A binder at this site has to cover exposed nonpolar side chains on helices and strands while also accommodating the lysine and arginines beside them, whose charges are costly to shield from water without a partner. The target is a nonstructural protein from Microviridae sp., possibly a single domain of it, and the binder is a nanobody of 116 residues. Every structure and binding outcome here comes from calculation, with no experimental measurement behind it.

Target sequence: MRYKVFSIRDRATAVYGQPFYSATVGAAVRMFSDEINRKDENSNLYKHPEDFDLYMFGTFDDNTGEFECGPPAQVGVGKDLKV

Starting nanobody: EVKLVESGGGLVQPGGSLRLSCAASGSLSSLEDVGWYRQTPGKQRDLVADIDDDGEKYYGDSVKGRFTISRDNTKNTVYLQMNSLKPEDTAVYYCYGDDESGGGYWGQGTQVTVSS

Predicted structure:
Amino acid sequence: MRYKVFSIRDRATAVYGQPFYSATVGAAVRMFSDEINRKDENSNLYKHPEDFDLYMFGTFDDNTGEFECGPPAQVGVGKDLKV
Amino acid sequence: EVKLVESGGGLVQPGGSLRLSCAASGSLSSLEDVGWYRQTPGKQRDLVADIDDDGEKYYGDSVKGRFTISRDNTKNTVYLQMNSLKPEDTAVYYCYGDDESGGGYWGQGTQVTVSS
Repeated sequence: MRYKVFSIRDRATAVYGQPFYSATVGAAVRMFSDEINRKDENSNLYKHPEDFDLYMFGTFDDNTGEFECGPPAQVGVGKDLKV
Repeated sequence: EVKLVESGGGLVQPGGSLRLSCAASGSLSSLEDVGWYRQTPGKQRDLVADIDDDGEKYYGDSVKGRFTISRDNTKNTVYLQMNSLKPEDTAVYYCYGDDESGGGYWGQGTQVTVSS
């Protein structure tokens, strides 16, 4: 199987968060949007959506253990996904 | 493996339209996500539009309502119709696709320039 690899970057610290996987870009963007809009006083995504953006890095093959990565591509902007 | 080739870029005035095409050398139906990204010098590639194998579409906020992605698996081609073009749409546009068996595939890019 092959998964796309993503991370949420915090602009304020210039640090990428822990990588995670999703089957499609649309699913990853939907998850990111949901977290931005989930009311949670402990969530920086909720409290400071303007600081976070979603990036795609490439793919991971769970049969071979190999990553195929290129330059990061921005696929979501937290500021734009806040409702 | 799949090879992606973009075409249709060029110079256009603000308010104009362009249609980009991305021809796949393999079967387009074998790709899970296909889409368009754009990049200006010194910046990262940004998602413009994505269409998955179920036909669901995603657009970057700055192009929503102006751009339309479509996918024709019988012609192995992905299209990006760009209407109401603005100077800020100036960029190199890349076709992207990925499949179940390997990594992602990037085209060579096609320049779009919106200038009076």

Residues are numbered sequentially along each chain, without an antibody numbering scheme. In the starting model, all three CDR loops touch the target, and the framework lies along the target strand carrying A73, Q74 and V75. Each variant changes the nanobody and is compared with the running best, which at first is the starting design.

G104D adds a carboxylate in CDR3, where the glycine only grazes target T59. Predicted affinity is lower. The variant has no reliable placement on the target, so the cause is uncertain, but the loop may need glycine's flexibility or lack room for a side chain.

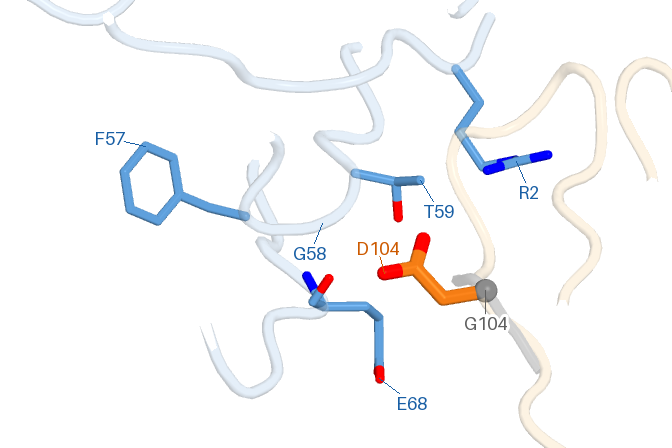
G104D, overlaid on the earlier pose near target T59 and E68, with the old side chain in gray, the new in orange and target residues in blue. Dashes in these pictures mark polar contacts in a single prediction; the description keeps to bonds found in a majority of the models.

D98Q replaces a CDR3 aspartate that rests against target K4 and forms a salt bridge with it. The calculation disfavors the change and finds no convincing complex. Glutamine is both longer and neutral, and either difference could upset the pairing with the lysine.

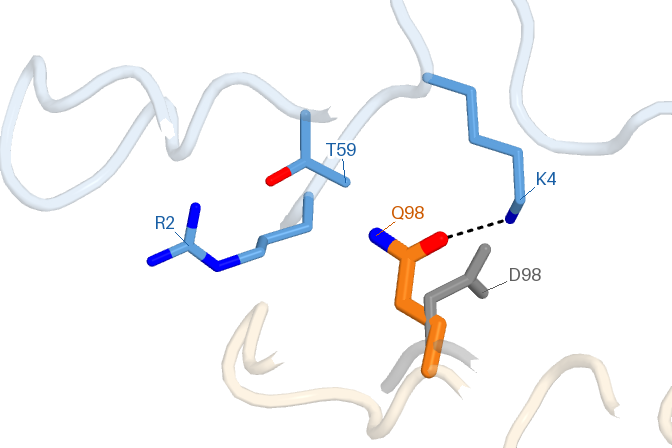
D98Q with target R2, K4 and T59.

Y58W enlarges a CDR2 aromatic residue that lies against target V29. The substitution is predicted to be damaging. No dependable binding geometry emerges, and the indole may simply be too bulky for the space beside the target helix.

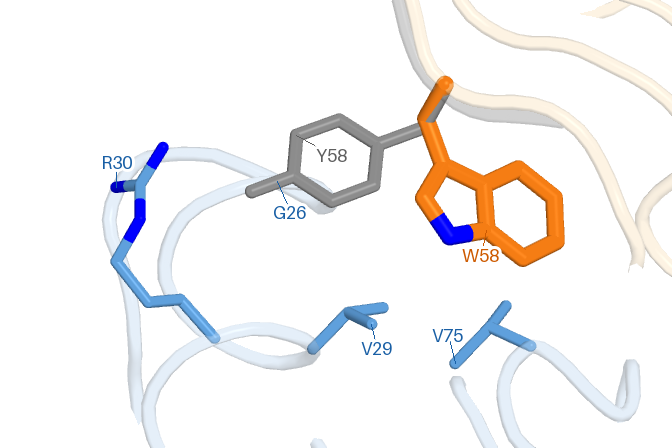
Y58W, overlaid on the earlier pose, with target G26, V29, R30 and V75.

E56W puts tryptophan in place of the CDR2 glutamate that forms a salt bridge with target R30. Predicted binding is reduced, and the placement of the nanobody becomes uncertain. An indole can stack on arginine, but here that presumably fails to make up for the lost charge pair.

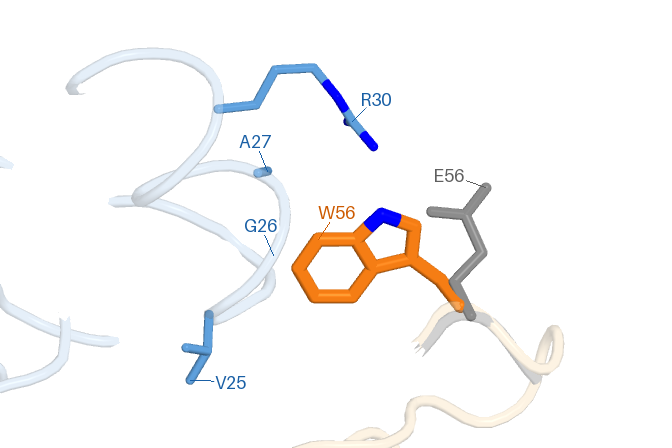
E56W, overlaid on the earlier pose, with target V25, G26, A27 and R30.

Y58D exchanges the ring that covers target V29 for a short acid. The result is a predicted loss, without a trustworthy model of the complex. Aspartate offers valine little nonpolar surface, which may outweigh any attraction to nearby target R30.

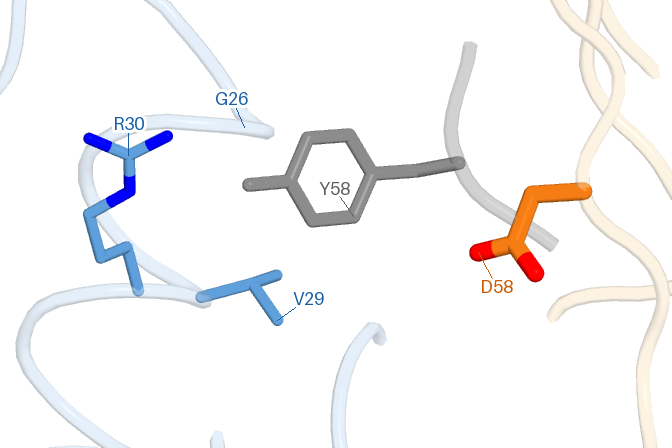
Y58D with target G26, V29 and R30.

S101F changes a CDR3 serine that has only marginal contact with the target's R2 and D61. It is predicted to be tolerated, with binding about unchanged, and the starting design remains the running best. Phenylalanine skims the same residues, so its ring probably buries little new surface.

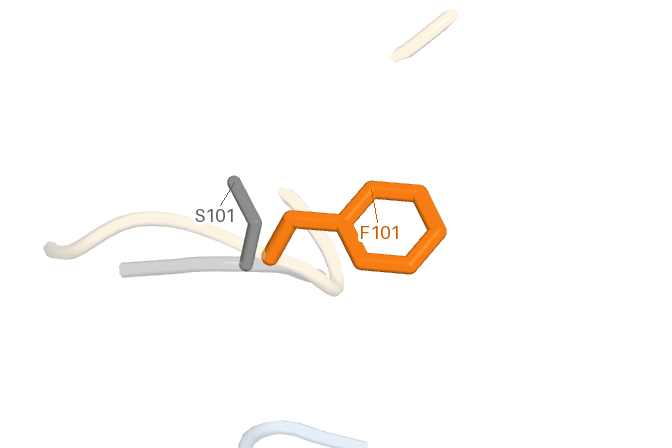
S101F, with no target residue near enough to be drawn.

D98N keeps the size and shape of the aspartate paired with target K4 but removes its charge. Predicted affinity is lower, and the complex cannot be modelled with confidence. Since both amides fare poorly at this position, the missing negative charge is a likelier explanation than length.

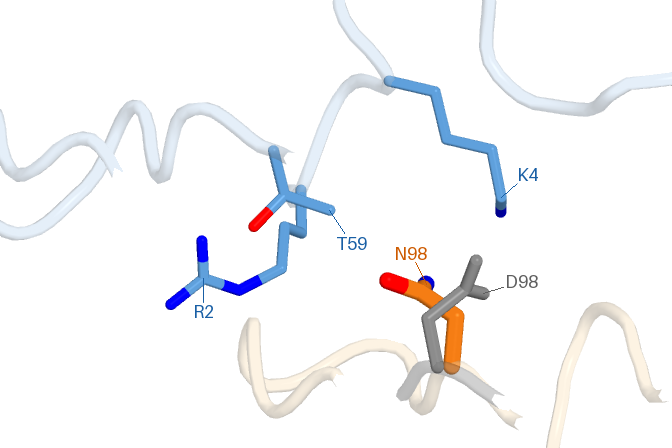
D98N with target R2, K4 and T59.

D33T alters a CDR1 aspartate with several roles: it lies against target K4, T24 and V25, forms a salt bridge with K4 and accepts a hydrogen bond from the V25 backbone. The calculation disfavors it and settles on no reliable arrangement. Threonine cannot supply the charge, and its hydroxyl may fall short of the backbone.

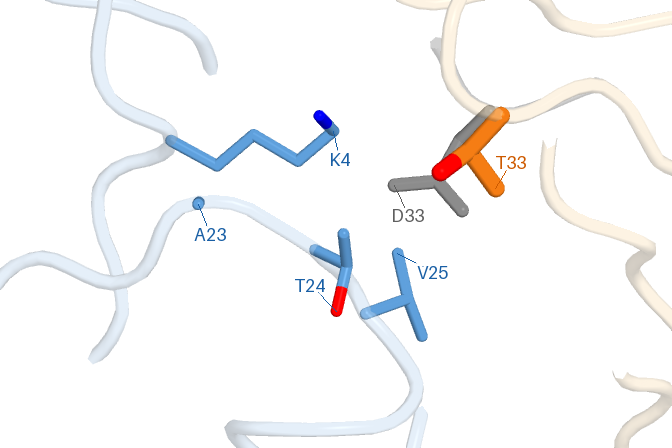
D33T, overlaid on the earlier pose, with target K4, A23, T24 and V25.

G102F adds a ring to a CDR3 glycine whose backbone hydrogen-bonds to target R2. This is a predicted gain, and the variant becomes the running best. The phenylalanine only brushes R2, the hydrogen bond disappears, and nanobody D98 no longer sits closely against target K4. These contacts do not explain the gain, though a less flexible loop could contribute.

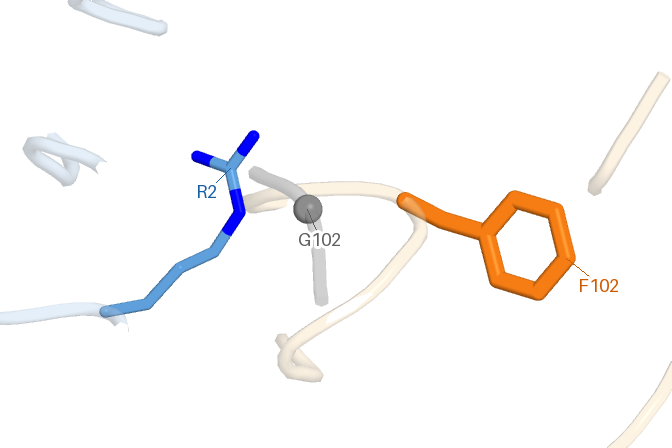
G102F with target R2.

D50I, made with F102 in place, swaps a CDR2 aspartate touching target V25 for a hydrophobic residue. Predicted binding is sharply reduced, and no credible complex is obtained. Isoleucine would seem a natural partner for valine, but its branched shape may not fit, or the acid may support the polar surroundings of target K4.

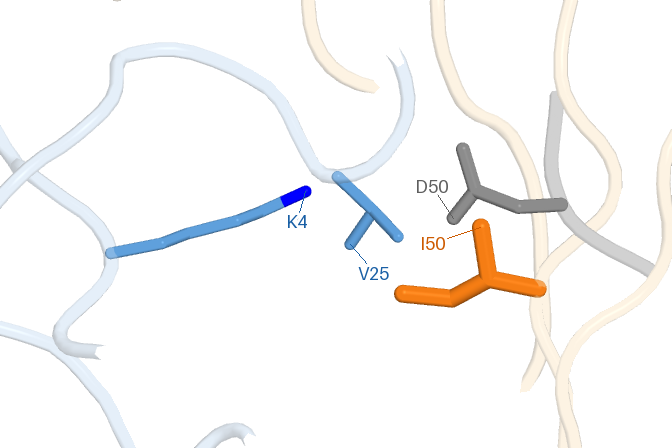
D50I with target K4 and V25.

E32K reverses the charge of a CDR1 residue that has no consistent contact with the target. Predicted affinity is much higher, and K32 joins F102 in the running best. The lysine lightly touches target K4, A23 and T24. Nanobody D98 regains its close fit against K4, and nanobody E100 gains backbone-mediated hydrogen bonds with target R2. Because the lysine approaches another positive charge, direct attraction is an unlikely reason; it may instead steady the nanobody's own acid-rich loops.

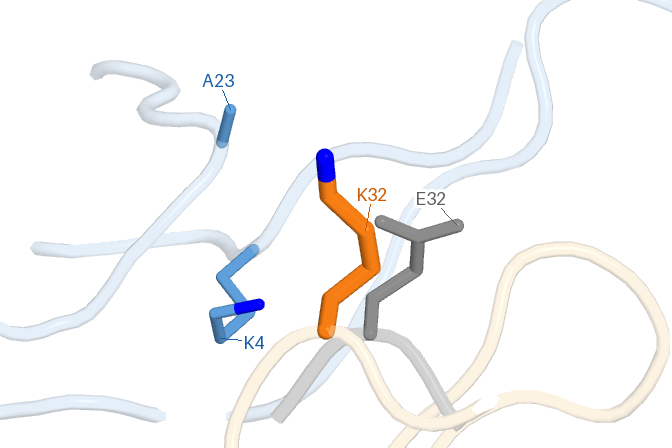
E32K with target K4 and A23.

K32Y and F102P come together, replacing the lysine that grazes target K4, A23 and T24 and the phenylalanine that grazes target R2 and E68. The pair gives a large predicted loss. Y32 is only loosely in touch with R2 and K4, while P102 rests on E68. Nanobody E56 gains a salt bridge to target R30 and nanobody G103 a backbone hydrogen bond to target T59, but nanobody E100 loses its bond to the R2 backbone and nanobody W106 leaves target A73. The loops appear to rearrange, and neither substitution can be blamed alone.

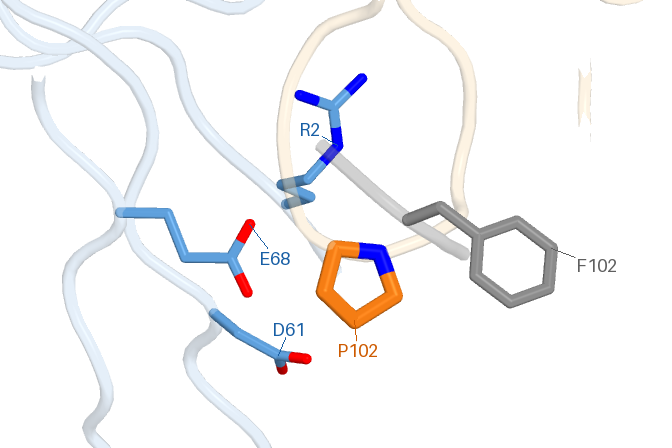
F102P, one of the paired substitutions, with target R2, D61 and E68.

D33E lengthens the acid that engages target K4, T24 and the V25 backbone. The calculation disfavors even this conservative change. Glutamate keeps all of the aspartate's interactions, but packing is lost between nanobody Q44 and target Q74, and between nanobody D98 and target K4. The extra methylene probably nudges the partners out of register.

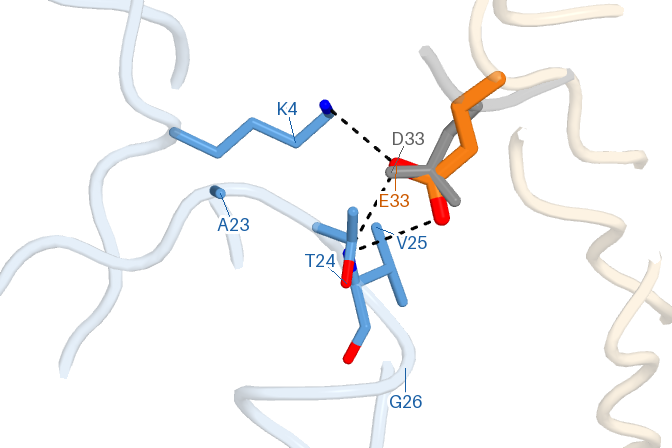
D33E with target K4, A23, T24, V25 and G26.

D33G and D52Y together remove the aspartate that bridges to target K4 and put a ring in place of the CDR2 aspartate lying on target T24. Predicted affinity is far lower, with no well-defined complex. The other results at position 33 suggest that glycine could account for this, but the tyrosine's share is unknown.

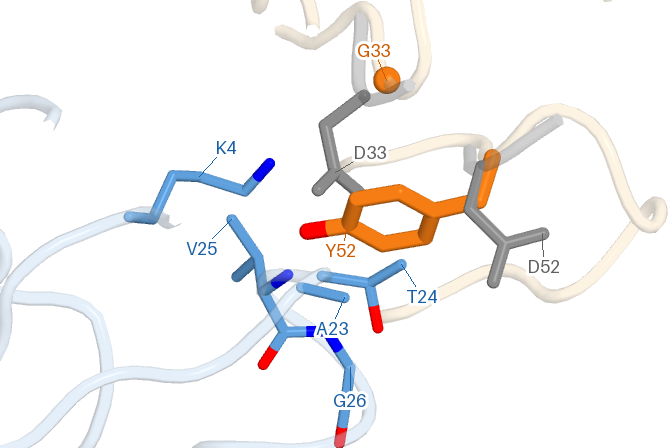
D33G and D52Y, overlaid on the earlier pose, with target K4, A23, T24, V25 and G26.

Y58E and E100Q replace the tyrosine on target V29 and the CDR3 glutamate that hydrogen-bonds with target R2. The combination is predicted to be advantageous, and both substitutions enter the running best. E58 lies against target G26 and V29, while Q100 keeps the bond to the R2 backbone and loses the one made by its own backbone. Glutamate's longer carbon chain may cover V29 better than aspartate could, but the gain cannot be assigned to either substitution.

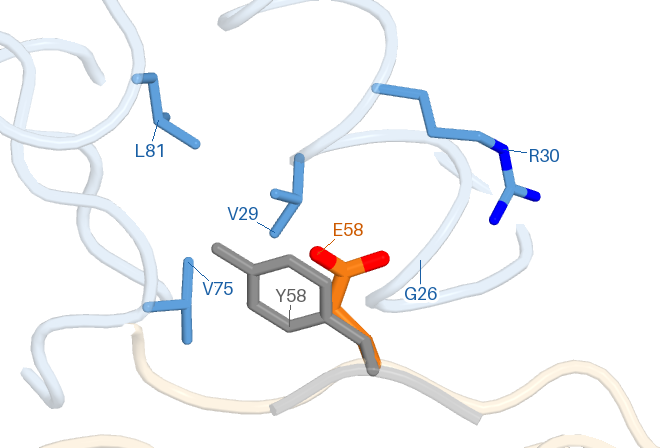
Y58E, one of the paired substitutions, with target G26, V29, R30, V75 and L81.

K32W replaces the lysine, which by now rests against target A23 and T24. It is predicted to be severely damaging, and the nanobody has no secure placement. As the tyrosine-containing pair also hints, this position may suit a flexible, positive side chain better than a broad ring.

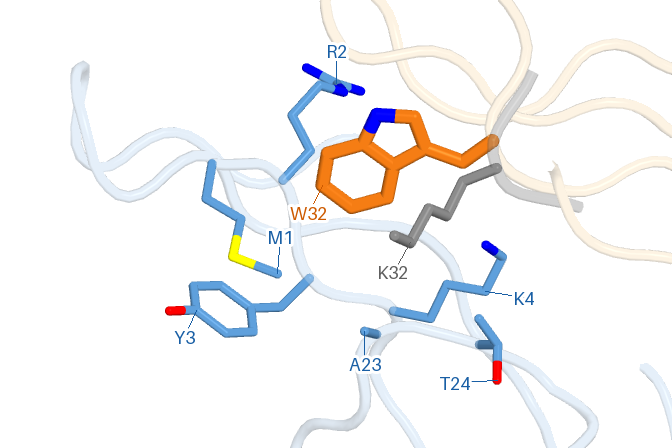
K32W with target M1, R2, Y3, K4, A23 and T24.

D33Q puts a longer, neutral amide in place of the aspartate that meets target K4, T24 and V25. A large predicted loss follows, and the model gives no reliable interface. Glutamate, of similar length, preserves the contacts and costs less, which suggests that charge and reach both matter.

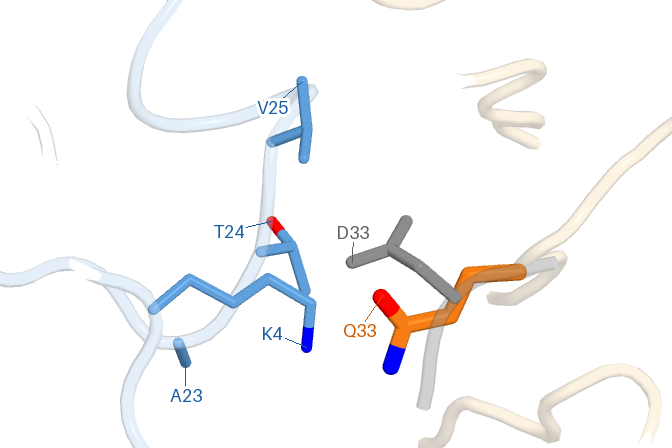
D33Q with target K4, A23, T24 and V25.

D52K reverses the charge of the aspartate resting on target T24. The calculation strongly disfavors it and yields no persuasive complex. Lysine may be too long for this spot, or it may be repelled by nearby target R30.

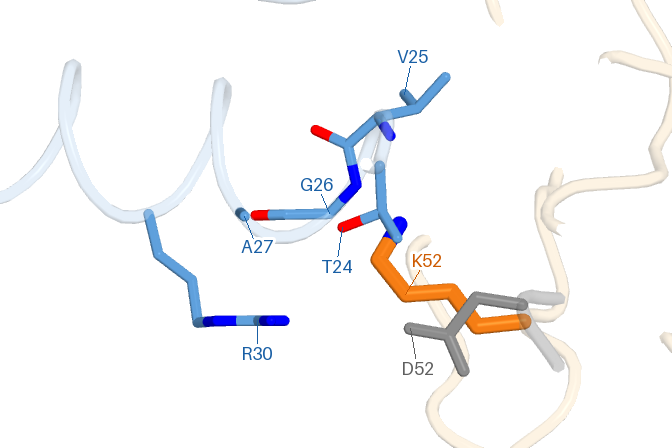
D52K, overlaid on the earlier pose, with target T24, V25, G26, A27 and R30.

E58T shortens and neutralizes the residue lying against target G26 and V29. Predicted binding is improved, and this variant becomes the running best. Threonine keeps the V29 contact, nanobody E56 recovers its salt bridge with target R30, and nanobody Q100 now lies against target R2. Threonine plausibly offers the valine a nonpolar surface that aspartate lacks, without tryptophan's bulk or a second acid competing with E56.

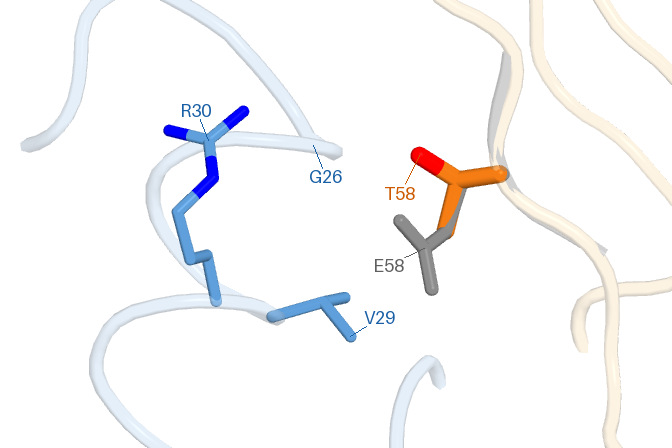
E58T with target G26, V29 and R30.

The best design overall carries E32K, E58T in place of the original Y58, E100Q and G102F. Its predicted affinity is much higher than that of the starting nanobody, and its interface is modelled with confidence.

Final nanobody: EVKLVESGGGLVQPGGSLRLSCAASGSLSSLKDVGWYRQTPGKQRDLVADIDDDGEKTYGDSVKGRFTISRDNTKNTVYLQMNSLKPEDTAVYYCYGDDQSFGGYWGQGTQVTVSS

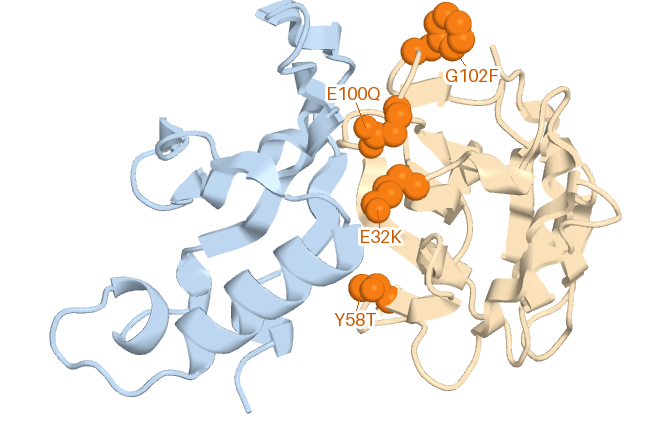
The final complex, with the target in pale blue, the nanobody in pale orange and the side chains that differ from the start as orange spheres.

The predictions favor a binder that meets target K4 with short acids at positions 33 and 98. Position 33 is especially exacting, since aspartate also reaches the target V25 backbone and even glutamate is disfavored. They also favor keeping nanobody D50 by target V25, D52 by target T24 and E56 opposite target R30, although few alternatives are tested there. Lysine is preferred at position 32, against target A23 and T24, and a compact, partly nonpolar threonine at position 58, against target V29.

In CDR3, nanobody Q100 and S101 hold target R2 largely through hydrogen bonds involving backbone atoms. The calculation prefers phenylalanine to glycine at position 102, despite its lack of a firm target contact, and glycine to aspartate at 104. Nanobody Y37, Q44, R45, L47, Y96 and W106 cover target Y55, M56 and A73 to V75, with backbone hydrogen bonds to Q74. These positions are never varied, nor is nanobody D61, which sits near the like charge of target D80.

The changes to avoid, on these predictions, are neutralizing the acids around target K4, placing tryptophan at 32, 56 or 58, shortening position 58 to aspartate, and introducing isoleucine at 50 or lysine at 52.